# Editing a nanobody against Hsp15

The binder covers a surface of strands and adjoining loops on heat shock protein Hsp15 from Geminicoccaceae, where nonpolar side chains lie among polar and charged ones. It is a 116-residue nanobody that uses both its framework and its three variable loops, CDR1 to CDR3. All structures and binding changes here are computed, not measured.

Target sequence: MNASELRLDKWLWHARFARSRDKAAALIQERKVRINGQLATKLHHRLRLGDVVVLNDPSAIRVMRVRGLGLRRGSATDAVELYETLAVETA

Starting binder: EVQLVESGGGQVETGGSLRLSCQASGSISRFILLAWFRQRPGKEREFVATIVRRNGSTTYGSSVKGRFTISRDNAKSTVYLQMNSLKPEDTAVYYCYAISRLTESWGQGTQVTVSS

Numbering runs sequentially along each chain, not by an antibody scheme. Each mutant is made from, and compared with, the current lead, meaning the best design so far.

## Mutant 1

How does L to A at position 33 affect affinity? The mutant is predicted to outperform the start and becomes the current lead. In CDR1, leucine rests against target V63, while alanine has no steady contact. Losing that contact does not itself explain the gain.

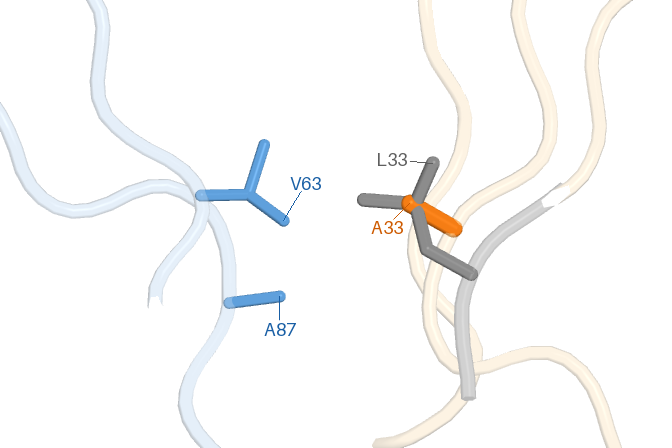
L to A at position 33 near target V63 and A87, with the old side chain gray, the new one orange and target residues blue. These views use one predicted model apiece and draw its polar contacts as dashes; only those that persist from model to model count as bonds in the text.

## Mutant 2

What do I to P at position 32 and Y to G at position 97 do to complex formation? They are predicted to disfavour it. In CDR1, proline keeps target E89 but loses I61 and A87. In CDR3, glycine loses target G37. Either loss of packing could be responsible.

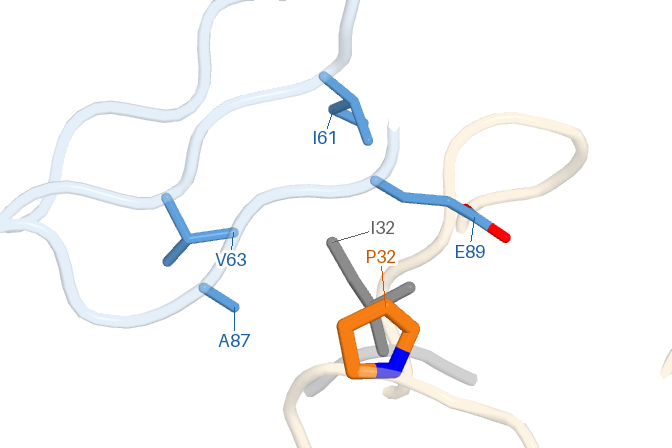
I to P at position 32, with target I61, A87 and E89.

## Mutant 3

True or false: Y to H at position 97 favours binding? False; predicted binding weakens. Histidine still meets target G37, but binder R45 loses its backbone hydrogen bond to target N36 and its contact with Q38. A smaller, more polar ring may support this patch less well.

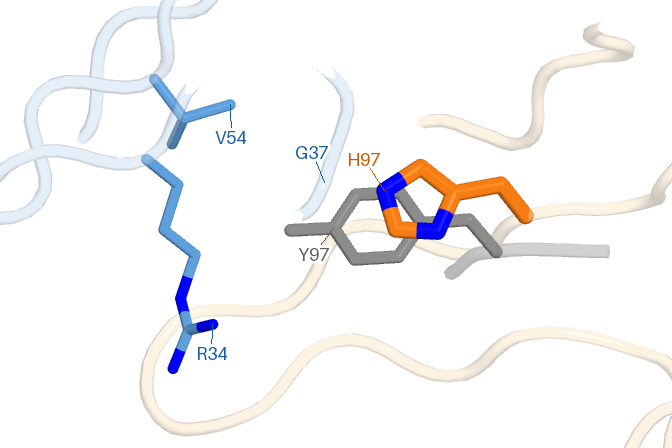
Y to H at position 97, with target R34, G37 and V54.

## Mutant 4

With Y to F at position 97 and S to N at position 100, is the binder less sticky? No, it is predicted to be stickier, and both edits enter the current lead. Phenylalanine, lacking tyrosine's hydroxyl, keeps target G37 and adds R34, while binder I99 gains target V54. CDR3 position 100 only grazes target N56 and I61, before and after. Neither edit can be credited alone.

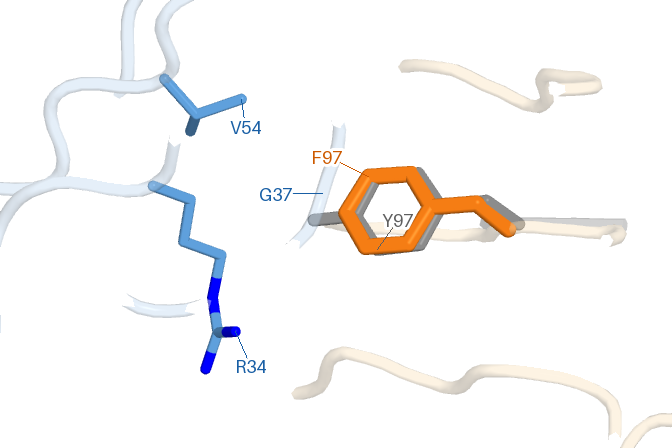
Y to F at position 97, with target R34, G37 and V54.

## Mutant 5

Tighter or looser after N to Y at position 100? Much looser, as modelled. Asparagine's light touch on target N56 and I61 disappears, and neighbouring binder R101 loses target I61. The bulky ring may unsettle CDR3 without finding a partner.

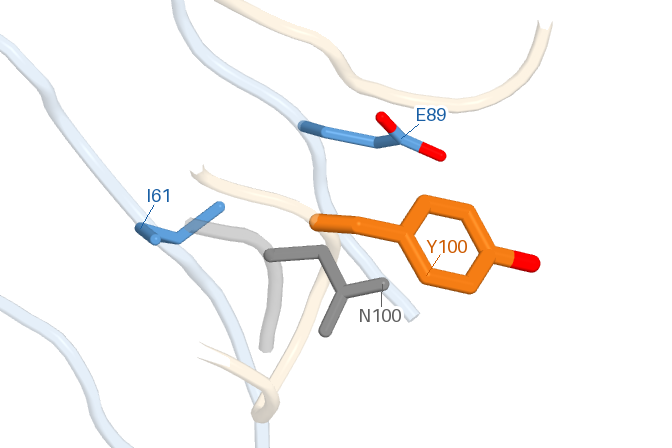
N to Y at position 100, with target I61 and E89.

## Mutant 6

Do F to Y at position 97 and E to D at position 104 make a better, worse or equivalent binder? A far worse one is predicted. Tyrosine gives up target R34, while the shorter aspartate in CDR3 keeps the salt bridge to it. Despite gains elsewhere, binder R45 loses target N36 and Q38. The two edits' effects cannot be separated.

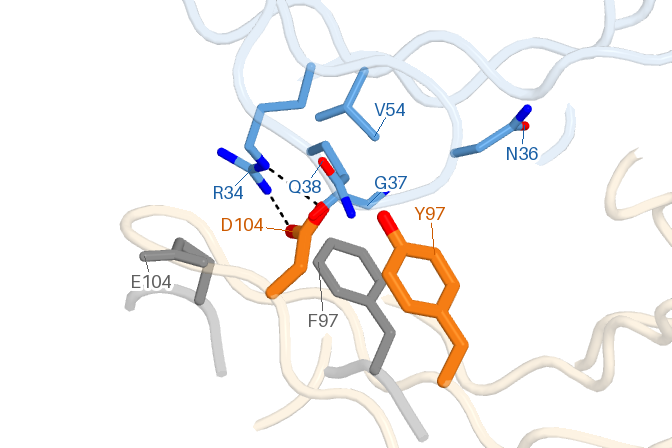
F to Y at position 97 and E to D at position 104, with target R34 and G37.

## Mutant 7

How does I to V at position 32 compare with the current lead? Its predicted affinity falls short. Valine keeps target E89 but trades I61 for A87, suggesting that isoleucine's extra carbon helps it reach a useful nonpolar partner.

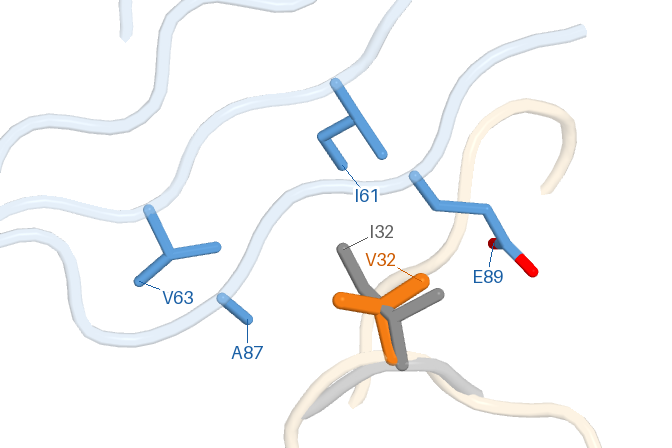
I to V at position 32, with target I61, A87 and E89.

## Mutant 8

What happens to complex formation with I to Y at position 32? It is predicted to be strongly disfavoured. Isoleucine lies against target I61 and E89, but the mutant cannot be placed reliably, so its contacts are unknown. The ring may be too large.

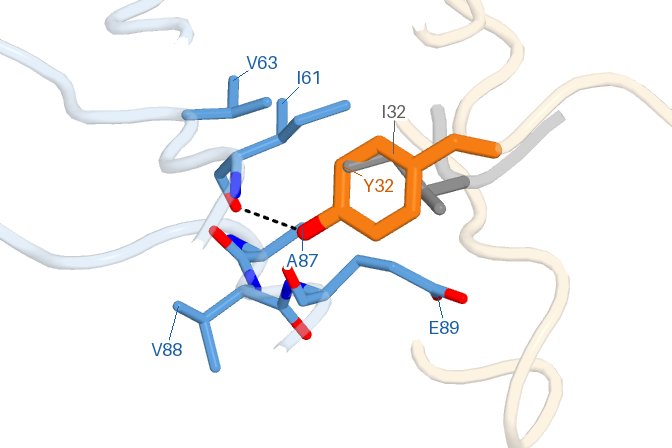
I to Y at position 32, with target I61, V63 and E89.

## Mutant 9

True or false: F to L at position 97 favours binding? False; computed binding is much weaker. Leucine loses the ring's contacts with target R34 and G37, and backbone hydrogen bonds to target N36 and R65 vanish too. Nonpolar character alone seems insufficient here.

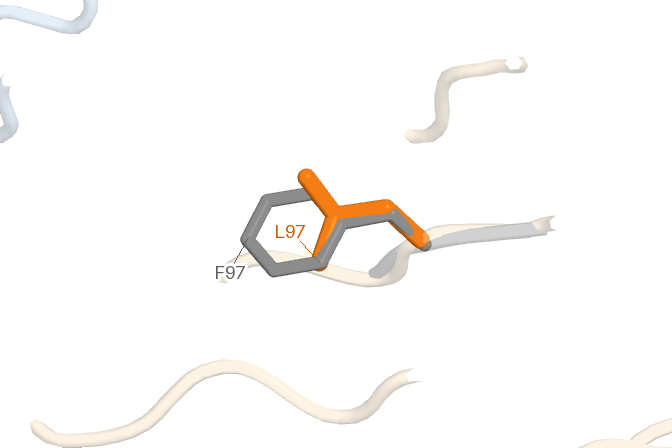
F to L at position 97, with the old binder laid onto the new pose.

## Mutant 10

Does R to L at position 101 make the binder less sticky? Yes, according to the prediction. This CDR3 arginine hydrogen-bonds with target N56, D57 and P58. Leucine loses those bonds while gaining target A60 and E89, apparently a poor exchange beside a loop offering polar backbone groups.

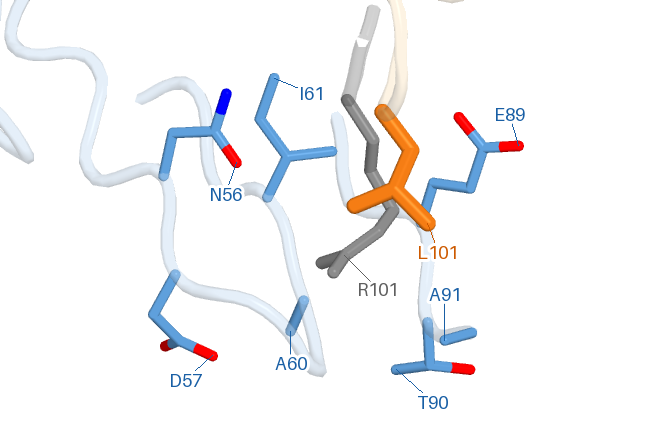
R to L at position 101, with target N56, D57, A60 and E89.

## Mutant 11

Tighter or looser after A to F at position 33? Predicted binding is tighter, and the edit joins the current lead. Alanine only brushes target V63, whereas phenylalanine presses against target V52 and V63. Since leucine fares worse than alanine in an earlier background, the flat ring's fit may matter more than bulk.

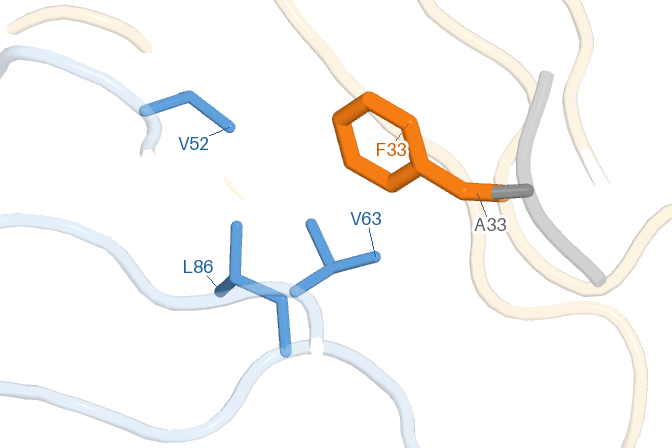
A to F at position 33, with target V52, V63 and L86.

## Mutant 12

Is the binder better, worse or equivalent with I to R at position 32? Far worse, as computed. Arginine keeps target I61 but leaves A87 and E89 for P58 and A91. The binder shifts, its F33 and F37 lose target V52, and its E44 approaches the like-charged target D51. The long, charged side chain seems to disrupt the wider fit.

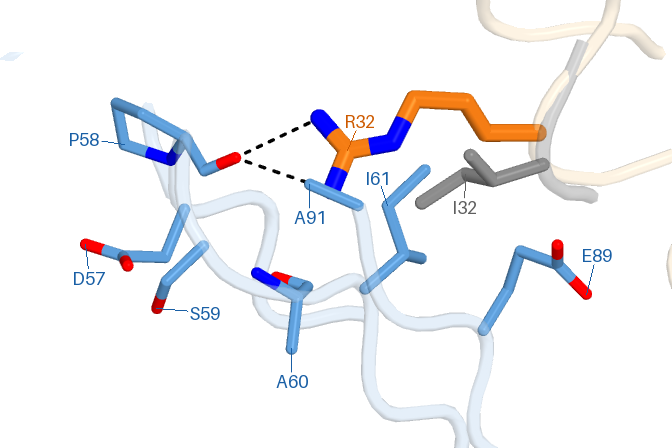
I to R at position 32 near target P58, I61 and A91, with the old binder laid onto the new pose.

## Mutant 13

How does affinity compare after N to Q at position 100? The mutant is predicted to trail the current lead. Glutamine loses asparagine's faint contacts, and binder R53 loses its salt bridge to target E89. Even a slightly longer side chain may disturb the surroundings.

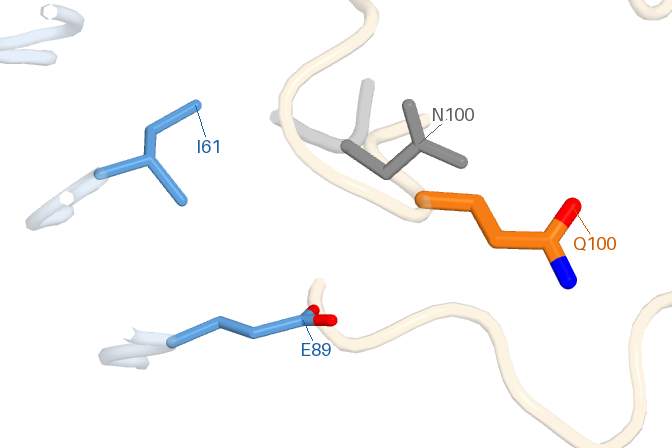
N to Q at position 100, with target I61 and E89.

## Mutant 14

What does R to K at position 101 do to complex formation? Little change is predicted, so arginine stays. Both residues hydrogen-bond to target N56, and lysine bonds to the target backbone at D57 instead of P58. Either long, positive donor seems to suit this loop.

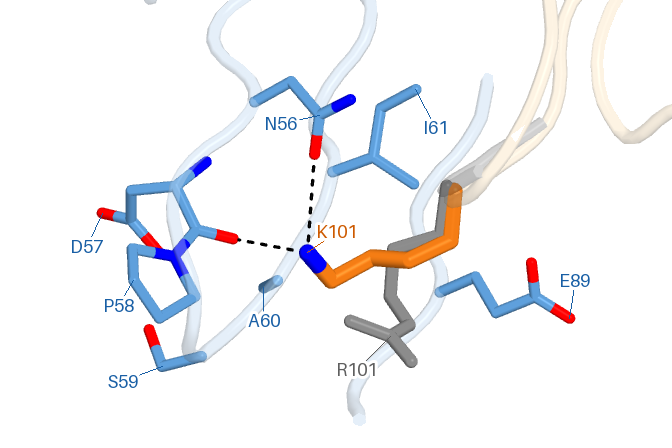
R to K at position 101, with target N56, D57 and P58.

## Mutant 15

True or false: S to K at position 57 with E to Q at position 104 favours binding? False; predicted binding is about the same, and neither is kept. In CDR2, lysine skims target E84, where serine has no steady partner. Glutamine stays against target R34 without the salt bridge, which may be dispensable unless lysine compensates.

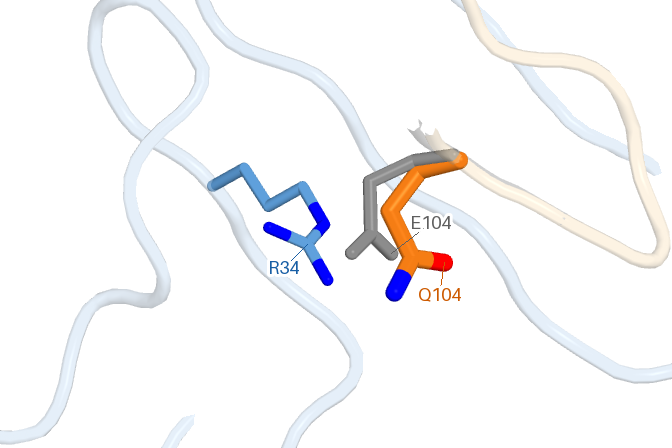
E to Q at position 104, with target R34.

## Mutant 16

Tighter or looser after V to I at binder position 52? Neither, really, in the prediction, so valine stays. The larger CDR2 side chain turns a glancing contact with target L86 into firmer packing, without evident benefit.

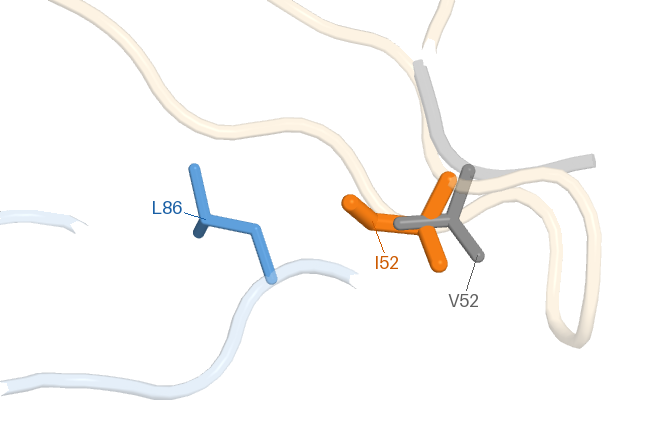
V to I at binder position 52, with target L86.

## Mutant 17

Does T to R at position 50 give a better, worse or equivalent binder? A much worse one is expected. Arginine in CDR2 leans on target L86, which threonine hardly reaches. The contacts do not explain the drop, though placing a charge against a nonpolar residue may be costly.

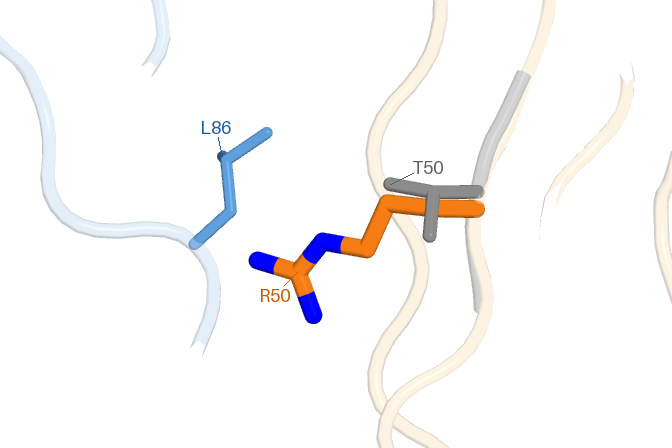
T to R at position 50, with target L86.

## Mutant 18

How does F to H at position 97 compare with the current lead? Its predicted affinity falls far short. Contact with target G37 becomes marginal, binder I32 loses target A87, and binder I99 loses target I61. Again, the smaller polar ring seems a poor fit.

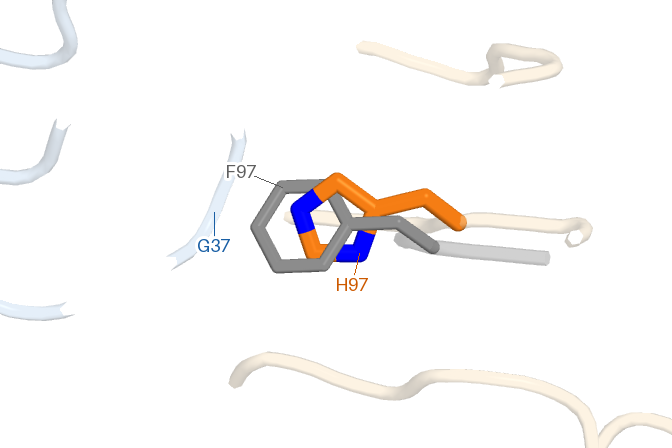
F to H at position 97, with target G37.

## What does this target want from a binder?

The best design overall is mutant 11, predicted to bind far better than the start, with a confidently modelled interface. It carries L to F at position 33, Y to F at position 97 and S to N at position 100.

Final binder: EVQLVESGGGQVETGGSLRLSCQASGSISRFIFLAWFRQRPGKEREFVATIVRRNGSTTYGSSVKGRFTISRDNAKSTVYLQMNSLKPEDTAVYYCFAINRLTESWGQGTQVTVSS

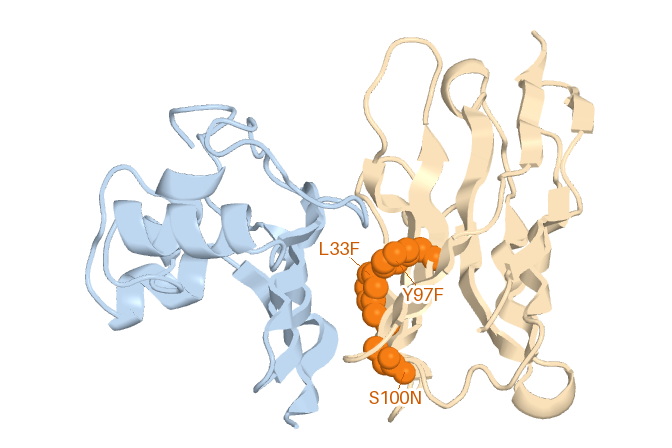
The final complex, with the target pale blue, the binder pale orange and side chains that differ from the start as orange spheres.

The predictions favour closely fitting nonpolar side chains: isoleucine at binder position 32 against target I61, A87 and E89, phenylalanine at 33 over target V52 and V63, and phenylalanine at 97 against target G37, although its advantage over tyrosine is never isolated. They also favour compact asparagine at binder position 100, and arginine or lysine at 101 to hydrogen-bond around target N56 to P58.

Binder framework residues F37, E44, R45, F47 and W106 also carry the modelled interface, along with R53 and I99, but none is tested by an edit.

The predictions argue against proline, valine, tyrosine or arginine at binder position 32, histidine or leucine at 97, longer side chains at 100, leucine at 101 and arginine at 50.